The target is a leucine-rich repeat domain-containing protein from Enterococcus.

Target sequence: MNTELENILTSEIDPLVSTFITRVVEPENQTAIQIKDRNLERCLKEHFGLSENEPITDKHMESLIVLDVSNQEIADLSGMEHAKNIENFRFNNNRVSDLSPLGELPNIKIIGADSNQISSLETLKDCPFT

Starting nanobody, numbered sequentially along the chain: QVQLVESGGGLVQAGGSLRLSCAVSGRTLGINLVGWFRQAPGKEREFVAGIYWISGRPYVADSAKGRFTISRDNAKNSVYLQMDSLKPEDTALYYCAAILNSGLIPRDTAENYDYWGQGTQVTVSS

The predicted pose of the binder on its target:
Amino acid sequence: MNTELENILTSEIDPLVSTFITRVVEPENQTAIQIKDRNLERCLKEHFGLSENEPITDKHMESLIVLDVSNQEIADLSGMEHAKNIENFRFNNNRVSDLSPLGELPNIKIIGADSNQISSLETLKDCPFT
Amino acid sequence: QVQLVESGGGLVQAGGSLRLSCAVSGRTLGINLVGWFRQAPGKEREFVAGIYWISGRPYVADSAKGRFTISRDNAKNSVYLQMDSLKPEDTALYYCAAILNSGLIPRDTAENYDYWGQGTQVTVSS
Repeated sequence: MNTELENILTSEIDPLVSTFITRVVEPENQTAIQIKDRNLERCLKEHFGLSENEPITDKHMESLIVLDVSNQEIADLSGMEHAKNIENFRFNNNRVSDLSPLGELPNIKIIGADSNQISSLETLKDCPFT
Repeated sequence: QVQLVESGGGLVQAGGSLRLSCAVSGRTLGINLVGWFRQAPGKEREFVAGIYWISGRPYVADSAKGRFTISRDNAKNSVYLQMDSLKPEDTALYYCAAILNSGLIPRDTAENYDYWGQGTQVTVSS
């Protein structure tokens, strides 16, 4: 553990500093991110070959170009905003209603969102669809 | 485009060792796993071992456990298959292959791999 980084720790910025310390302890500069939906988290960990107690990091999410998590009972896409390079994202036959995590993703070209609970595509109006 | 170039094959006596290398180049962002397959004459390609590109976690076929070790050199974008205690039945053409981010698919199935090298021959004499 880097002592100088620990001295930067303050009680006012606990979540951000905790993330930074976790990243410094890991083999490469990586920031742990939170995936709120249990099923999405499981799918991503399986995709990356991670154990249950290994964190998903920004480096993992940035590596995603194509991802298919269809038929996985996912309800919440929170955390996908970190998949900044993703081009093809399929989540058919899930329970998603809120697409806001996808709204700022710059490289989205294909979205598979059939058989979900989506009532509006306004969040994705500037993205190509399939 | 991902390019895969194998090296390190050759002739070795039974009980010997070889280290195969796979140099990975091109657009490596999006690679999920890099794996080794082998194909003996008249047989289907058989999965040997793979390594998750980002996590570095190995995934080794039962037939290779205890004798073969897979590793990655992050600085060189290379994957290595260390083969120890070689047997004549390990004689095959060894291929390096890569899966891109394609979801929850079997990683030991050749049809799911997106890019393939040209192969390197391993021959084990008795």

All structures and binding changes described here are computational predictions, not measurements.

## Step 1

The edits N32G, Y52F and I54L together are predicted to strengthen binding, and the result becomes the running best. In CDR1, Gly32 gives up the hydrogen bonds Asn32 made to the target's His47, while the binder's Ser102 gains one to that residue's backbone. In CDR2, Phe52 adds His47 to its contacts with the target's Phe48 and Gly49, and Leu54 trades Ser63 for Phe48 while keeping His60. Nonpolar packing around these rings may outweigh the lost bonds, though no edit is tested alone.

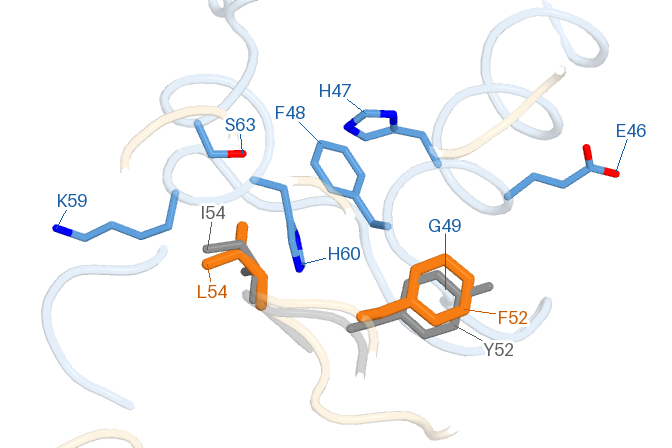
Y52F and I54L near the target's His47, Phe48 and His60, with old side chains gray, new ones orange and target residues blue. The close-ups each come from a single predicted structure, whose polar contacts are dashed; a bond that most other predictions lack is treated as absent in the text.

## Step 2

With L54F and R107Y, binding is predicted to weaken sharply. Leu54 had rested on the target's Phe48 and His60, and Arg107 in CDR3 had hydrogen-bonded to the backbone of its Glu46. The variant cannot be placed reliably on the target, so the effect of either new ring is unknown.

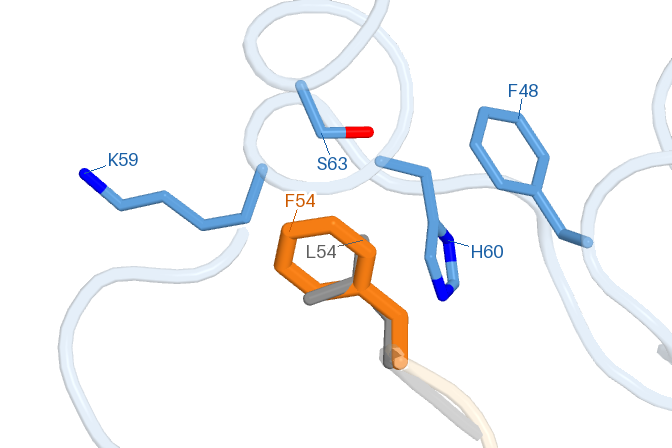
L54F beside the target's Phe48 and His60.

## Step 3

G103F and L104I are predicted to weaken binding. Phe103 covers the target's Cys43, Glu46, His47, Val69 and Gln72, a surface Gly103 hardly reached. However, Ile104 only grazes Gln72, whereas Leu104 lay against Cys43, Val69 and Gln72. The ring may simply displace its CDR3 neighbour from a shared patch.

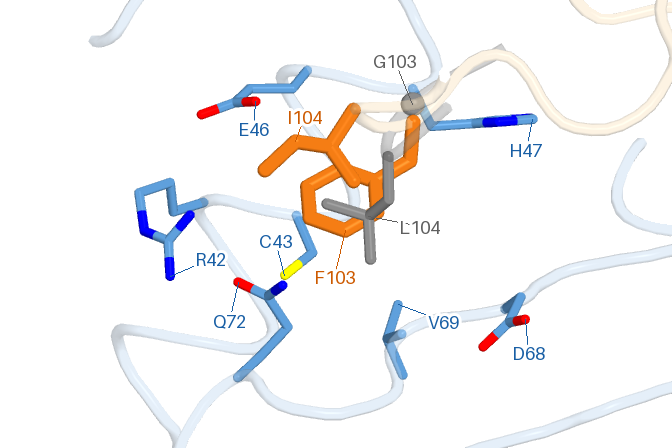
G103F and L104I near the target's Cys43, His47, Val69 and Gln72.

## Step 4

A large predicted weakening of binding follows G30F, N101L and L104V. In the running best, Gly30 makes a backbone hydrogen bond with the target's Ser63, Asn101 sits lightly against its Val66 to Asp68 strand, and Leu104 contacts the Cys43 patch. No dependable bound arrangement emerges, leaving the cause unresolved.

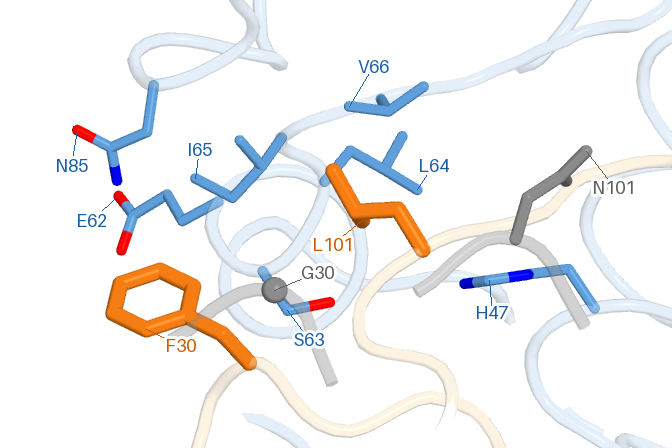
N101L and G30F near the target's His47, Ser63 and Val66.

## Step 5

L29R, N101G and G103N are predicted to weaken binding greatly. They replace a CDR1 leucine lying against the target's Ser63, Ile65 and Asn85, along with two lightly engaged CDR3 residues. The modelled complex is too uncertain to show what the replacements do.

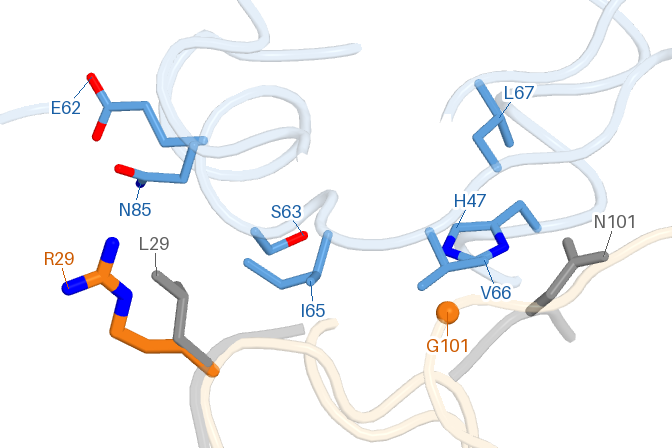
L29R and N101G near the target's Ser63, Ile65, Val66 and Asn85.

## Step 6

On its own, L54R is predicted to weaken binding. Arg54 forms a salt bridge with the target's Glu28 and contacts Phe48 and Ser63, but leaves His60. The binder's Leu29 also loses Ile65, and Gly30 its bond to Ser63. An exposed ion pair probably repays less than leucine's fit against the two rings.

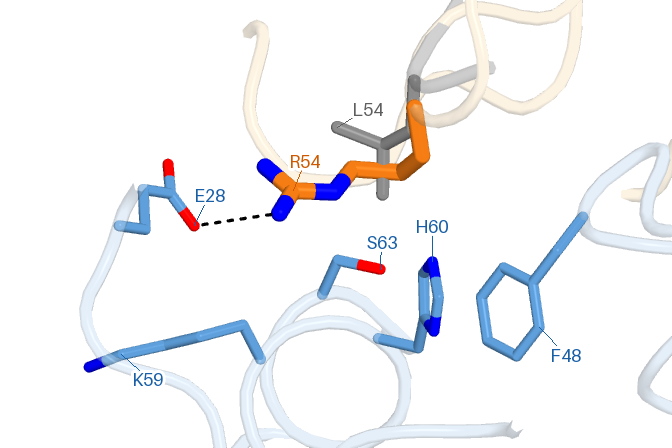
L54R among the target's Glu28, Phe48, His60 and Ser63.

## Step 7

Combining L29R, G30S and S102A is predicted to weaken binding considerably. Arg29 merely brushes the target's Ser63, abandoning leucine's contacts with Ile65 and Asn85. Ser30 touches Ile65 but lacks glycine's backbone bond to Ser63. Ala102, without a hydroxyl, retains only its own backbone bond to the target's His47. Any of these losses could contribute.

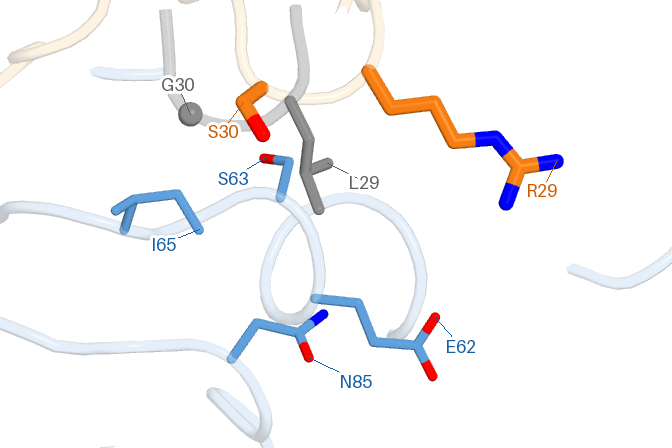
L29R and G30S near the target's Ser63, Ile65 and Asn85.

## Step 8

Binding is predicted to weaken markedly with S55T, R57K and L104Y. Thr55 preserves serine's bond to the target's Phe48 backbone, while Lys57 keeps arginine's salt bridge to the target's Glu54 but loses Gly49. Tyr104 leaves Cys43 and hydrogen-bonds to Asp68 and the Ser70 backbone. The binder's Ser102 also loses its backbone bond to His47, and the new polar contacts apparently do not compensate.

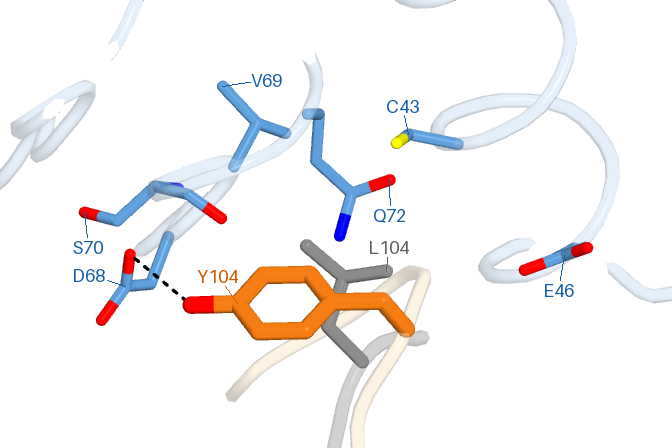
L104Y near the target's Cys43, Asp68, Ser70 and Gln72.

## Step 9

The single edit S102Y is predicted to weaken binding substantially. Tyr102 keeps its backbone bond to the target's His47 but loses serine's bond to that residue's backbone. Its ring settles on the target's Val66, which the binder's Leu100 no longer contacts. A short hydroxyl side chain seems better suited here.

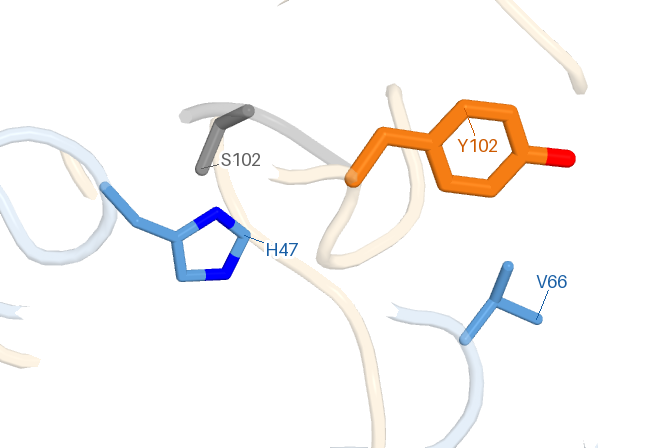
S102Y by the target's His47 and Val66, with the old binder laid onto the new pose.

## Step 10

L104M is predicted to strengthen binding and joins the running best. Like leucine, Met104 contacts the target's Cys43 and Gln72, but it exchanges Val69 for Glu46. Its flexible, unbranched side chain plausibly follows the helix bearing Cys43 and Glu46 more closely.

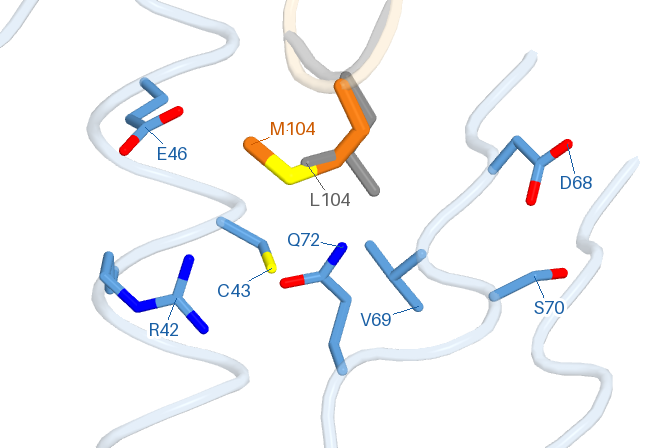
L104M near the target's Cys43, Glu46, Val69 and Gln72.

## Step 11

Together, G30S and G32L are predicted to weaken binding severely. They replace two CDR1 glycines, one bonded through its backbone to the target's Ser63 and the other just reaching His47. Added side chains might crowd or reshape the loop, but there is no trustworthy placement from which to judge.

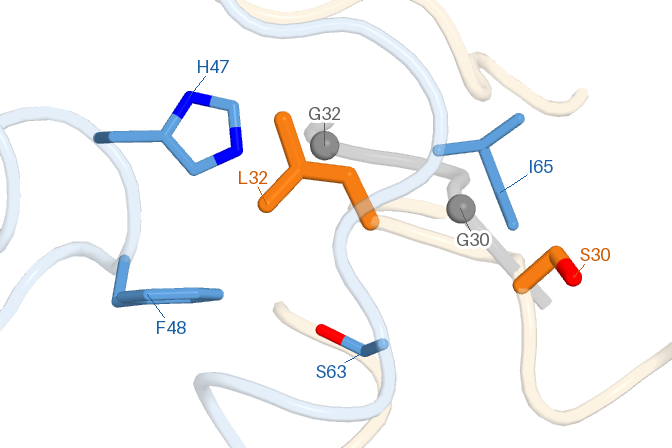
G30S and G32L near the target's His47 and Ser63.

## Step 12

G32Y alone brings a large predicted weakening of binding. Tyr32 lies against the target's His47, which glycine scarcely touched. Meanwhile, the binder's Ser102 and Arg107 lose their bonds to the His47 and Glu46 backbones, and Leu100 loses Val66. The ring probably takes space that CDR3 needs.

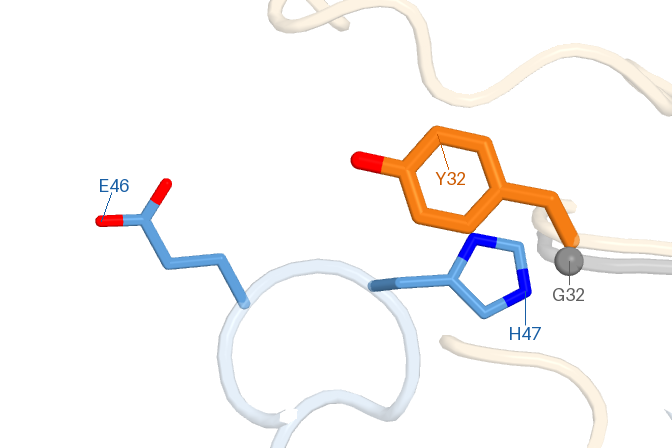
G32Y beside the target's Glu46 and His47.

## Step 13

For S102Q, binding is predicted to weaken greatly. Gln102 exchanges serine's bond to the target's His47 backbone for packing and a backbone bond at Val66. The binder's Asn101 and Gly103 gain contacts with His47, but Leu100 loses Val66, Arg107 its bond to Glu46, and Leu29 its contact with Asn85. As with tyrosine, a longer side chain appears to rearrange CDR3 unfavorably.

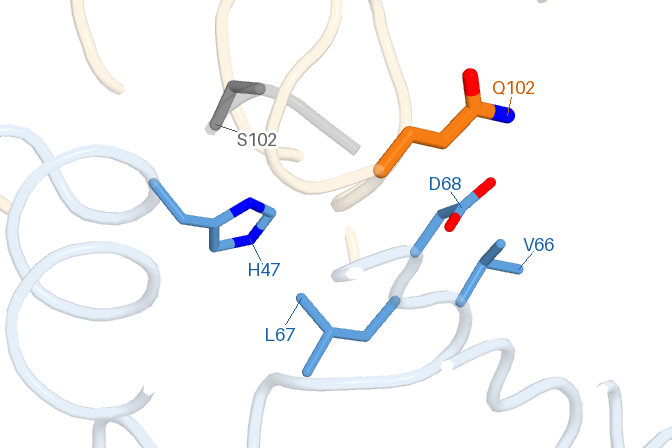
S102Q near the target's His47 and Val66, with the old binder laid onto the new pose.

## Step 14

N101Y is predicted to weaken binding by a wide margin. Asn101 had hydrogen-bonded to the backbone of the target's Asp68. Tyr101 bonds to Asp68 and rests on it and Val66, while the binder's Leu100 again loses Val66. A compact amide may fit this strand better than a ring that competes with its neighbour.

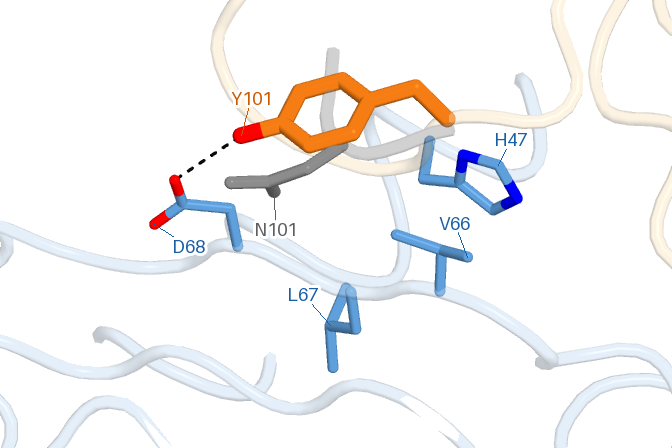
N101Y near the target's Val66, Leu67 and Asp68.

## Step 15

G103S and R107K are predicted to strengthen binding, and both enter the running best. Ser103 hydrogen-bonds to the target's Cys43 backbone and contacts His47, where glycine did little. Lys107 replaces arginine's bond to the Glu46 backbone with a salt bridge to that residue. The binder's Ser102 and Met104 gain bonds to His47 and Glu46, respectively. This richer CDR3 network seems to outweigh the loss of Leu29's contact with Ile65 and Gly30's bond to Ser63, though the two edits cannot be credited separately.

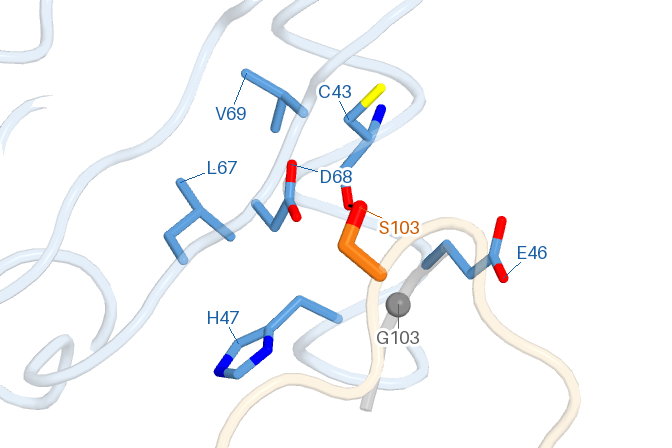
G103S near the target's Cys43, Glu46 and His47.

## Step 16

F52S, R57L and M104N are predicted to weaken binding drastically. Phe52 had covered the target's His47 to Gly49, Arg57 its Gly49, and Met104 its Arg42, Cys43, Glu46 and Gln72. None of the shorter replacements holds a stable contact, the binder shifts, and Ser102 loses a bond to His47. Stripping packing from two loops at once probably unseats it.

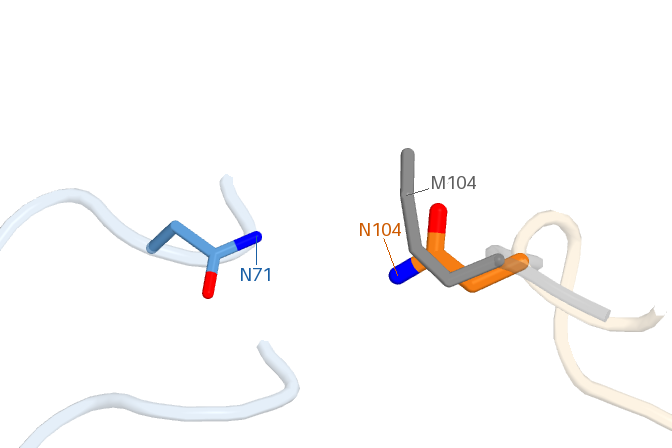
M104N near the target's Asn71, with the old binder laid onto the new pose.

## Step 17

With F52Y, S55G and R57L, binding is predicted to weaken. Tyr52 contacts the same target residues as phenylalanine. Gly55 keeps only a backbone bond with the target's Phe48, whereas Ser55 bonded to the backbones of both Phe48 and Gly49. Leu57 hardly reaches Gly49. A looser hold on Gly49 is a plausible cause, although the tyrosine may also matter.

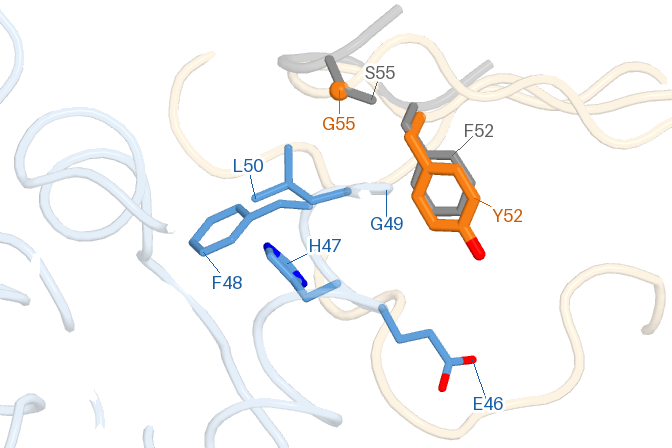
F52Y and S55G near the target's His47, Phe48 and Gly49.

## The final design

The overall best, from step 15, carries N32G, Y52F, I54L, G103S, L104M and R107K. It is predicted to bind much more strongly than the starting nanobody, with a confidently modelled interface.

Final sequence: QVQLVESGGGLVQAGGSLRLSCAVSGRTLGIGLVGWFRQAPGKEREFVAGIFWLSGRPYVADSAKGRFTISRDNAKNSVYLQMDSLKPEDTALYYCAAILNSSMIPKDTAENYDYWGQGTQVTVSS

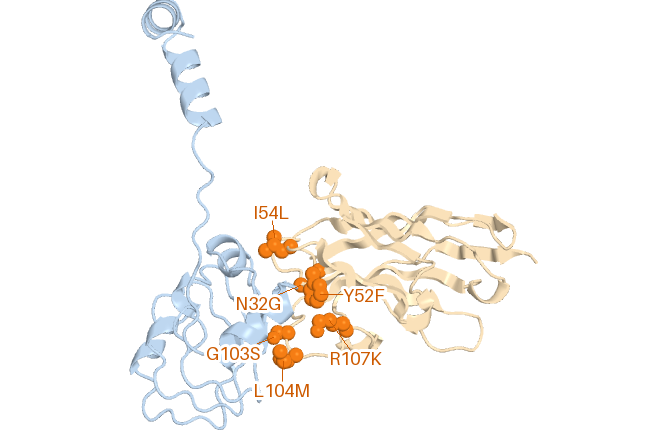
The final complex, with the target pale blue, the binder pale orange and side chains that differ from the start as orange spheres.

## What the target wants

The predictions favor a binder centred on the target's Cys43 to Gly49 stretch. In CDR2, they favor an aromatic Phe52 over His47 and Phe48, a nonpolar Leu54 against Phe48 and His60, and Ser55 and Arg57 holding the backbone around Gly49. In CDR3, they favor small hydroxyl side chains at 102 and 103 for hydrogen bonds to His47 and Cys43, a flexible Met104 along the helix, and a positive charge at 107 near Glu46. The binder's Leu100 and Asn101 cover the target's Val66 to Asp68 strand, while its Arg27 pairs with Glu87 and Leu29 rests on Ser63.

The clearest things to avoid are tyrosine at binder positions 32, 101 or 102, glutamine at 102, and arginine at 54. Each makes new contacts but costs existing ones, and each alone is predicted to weaken binding.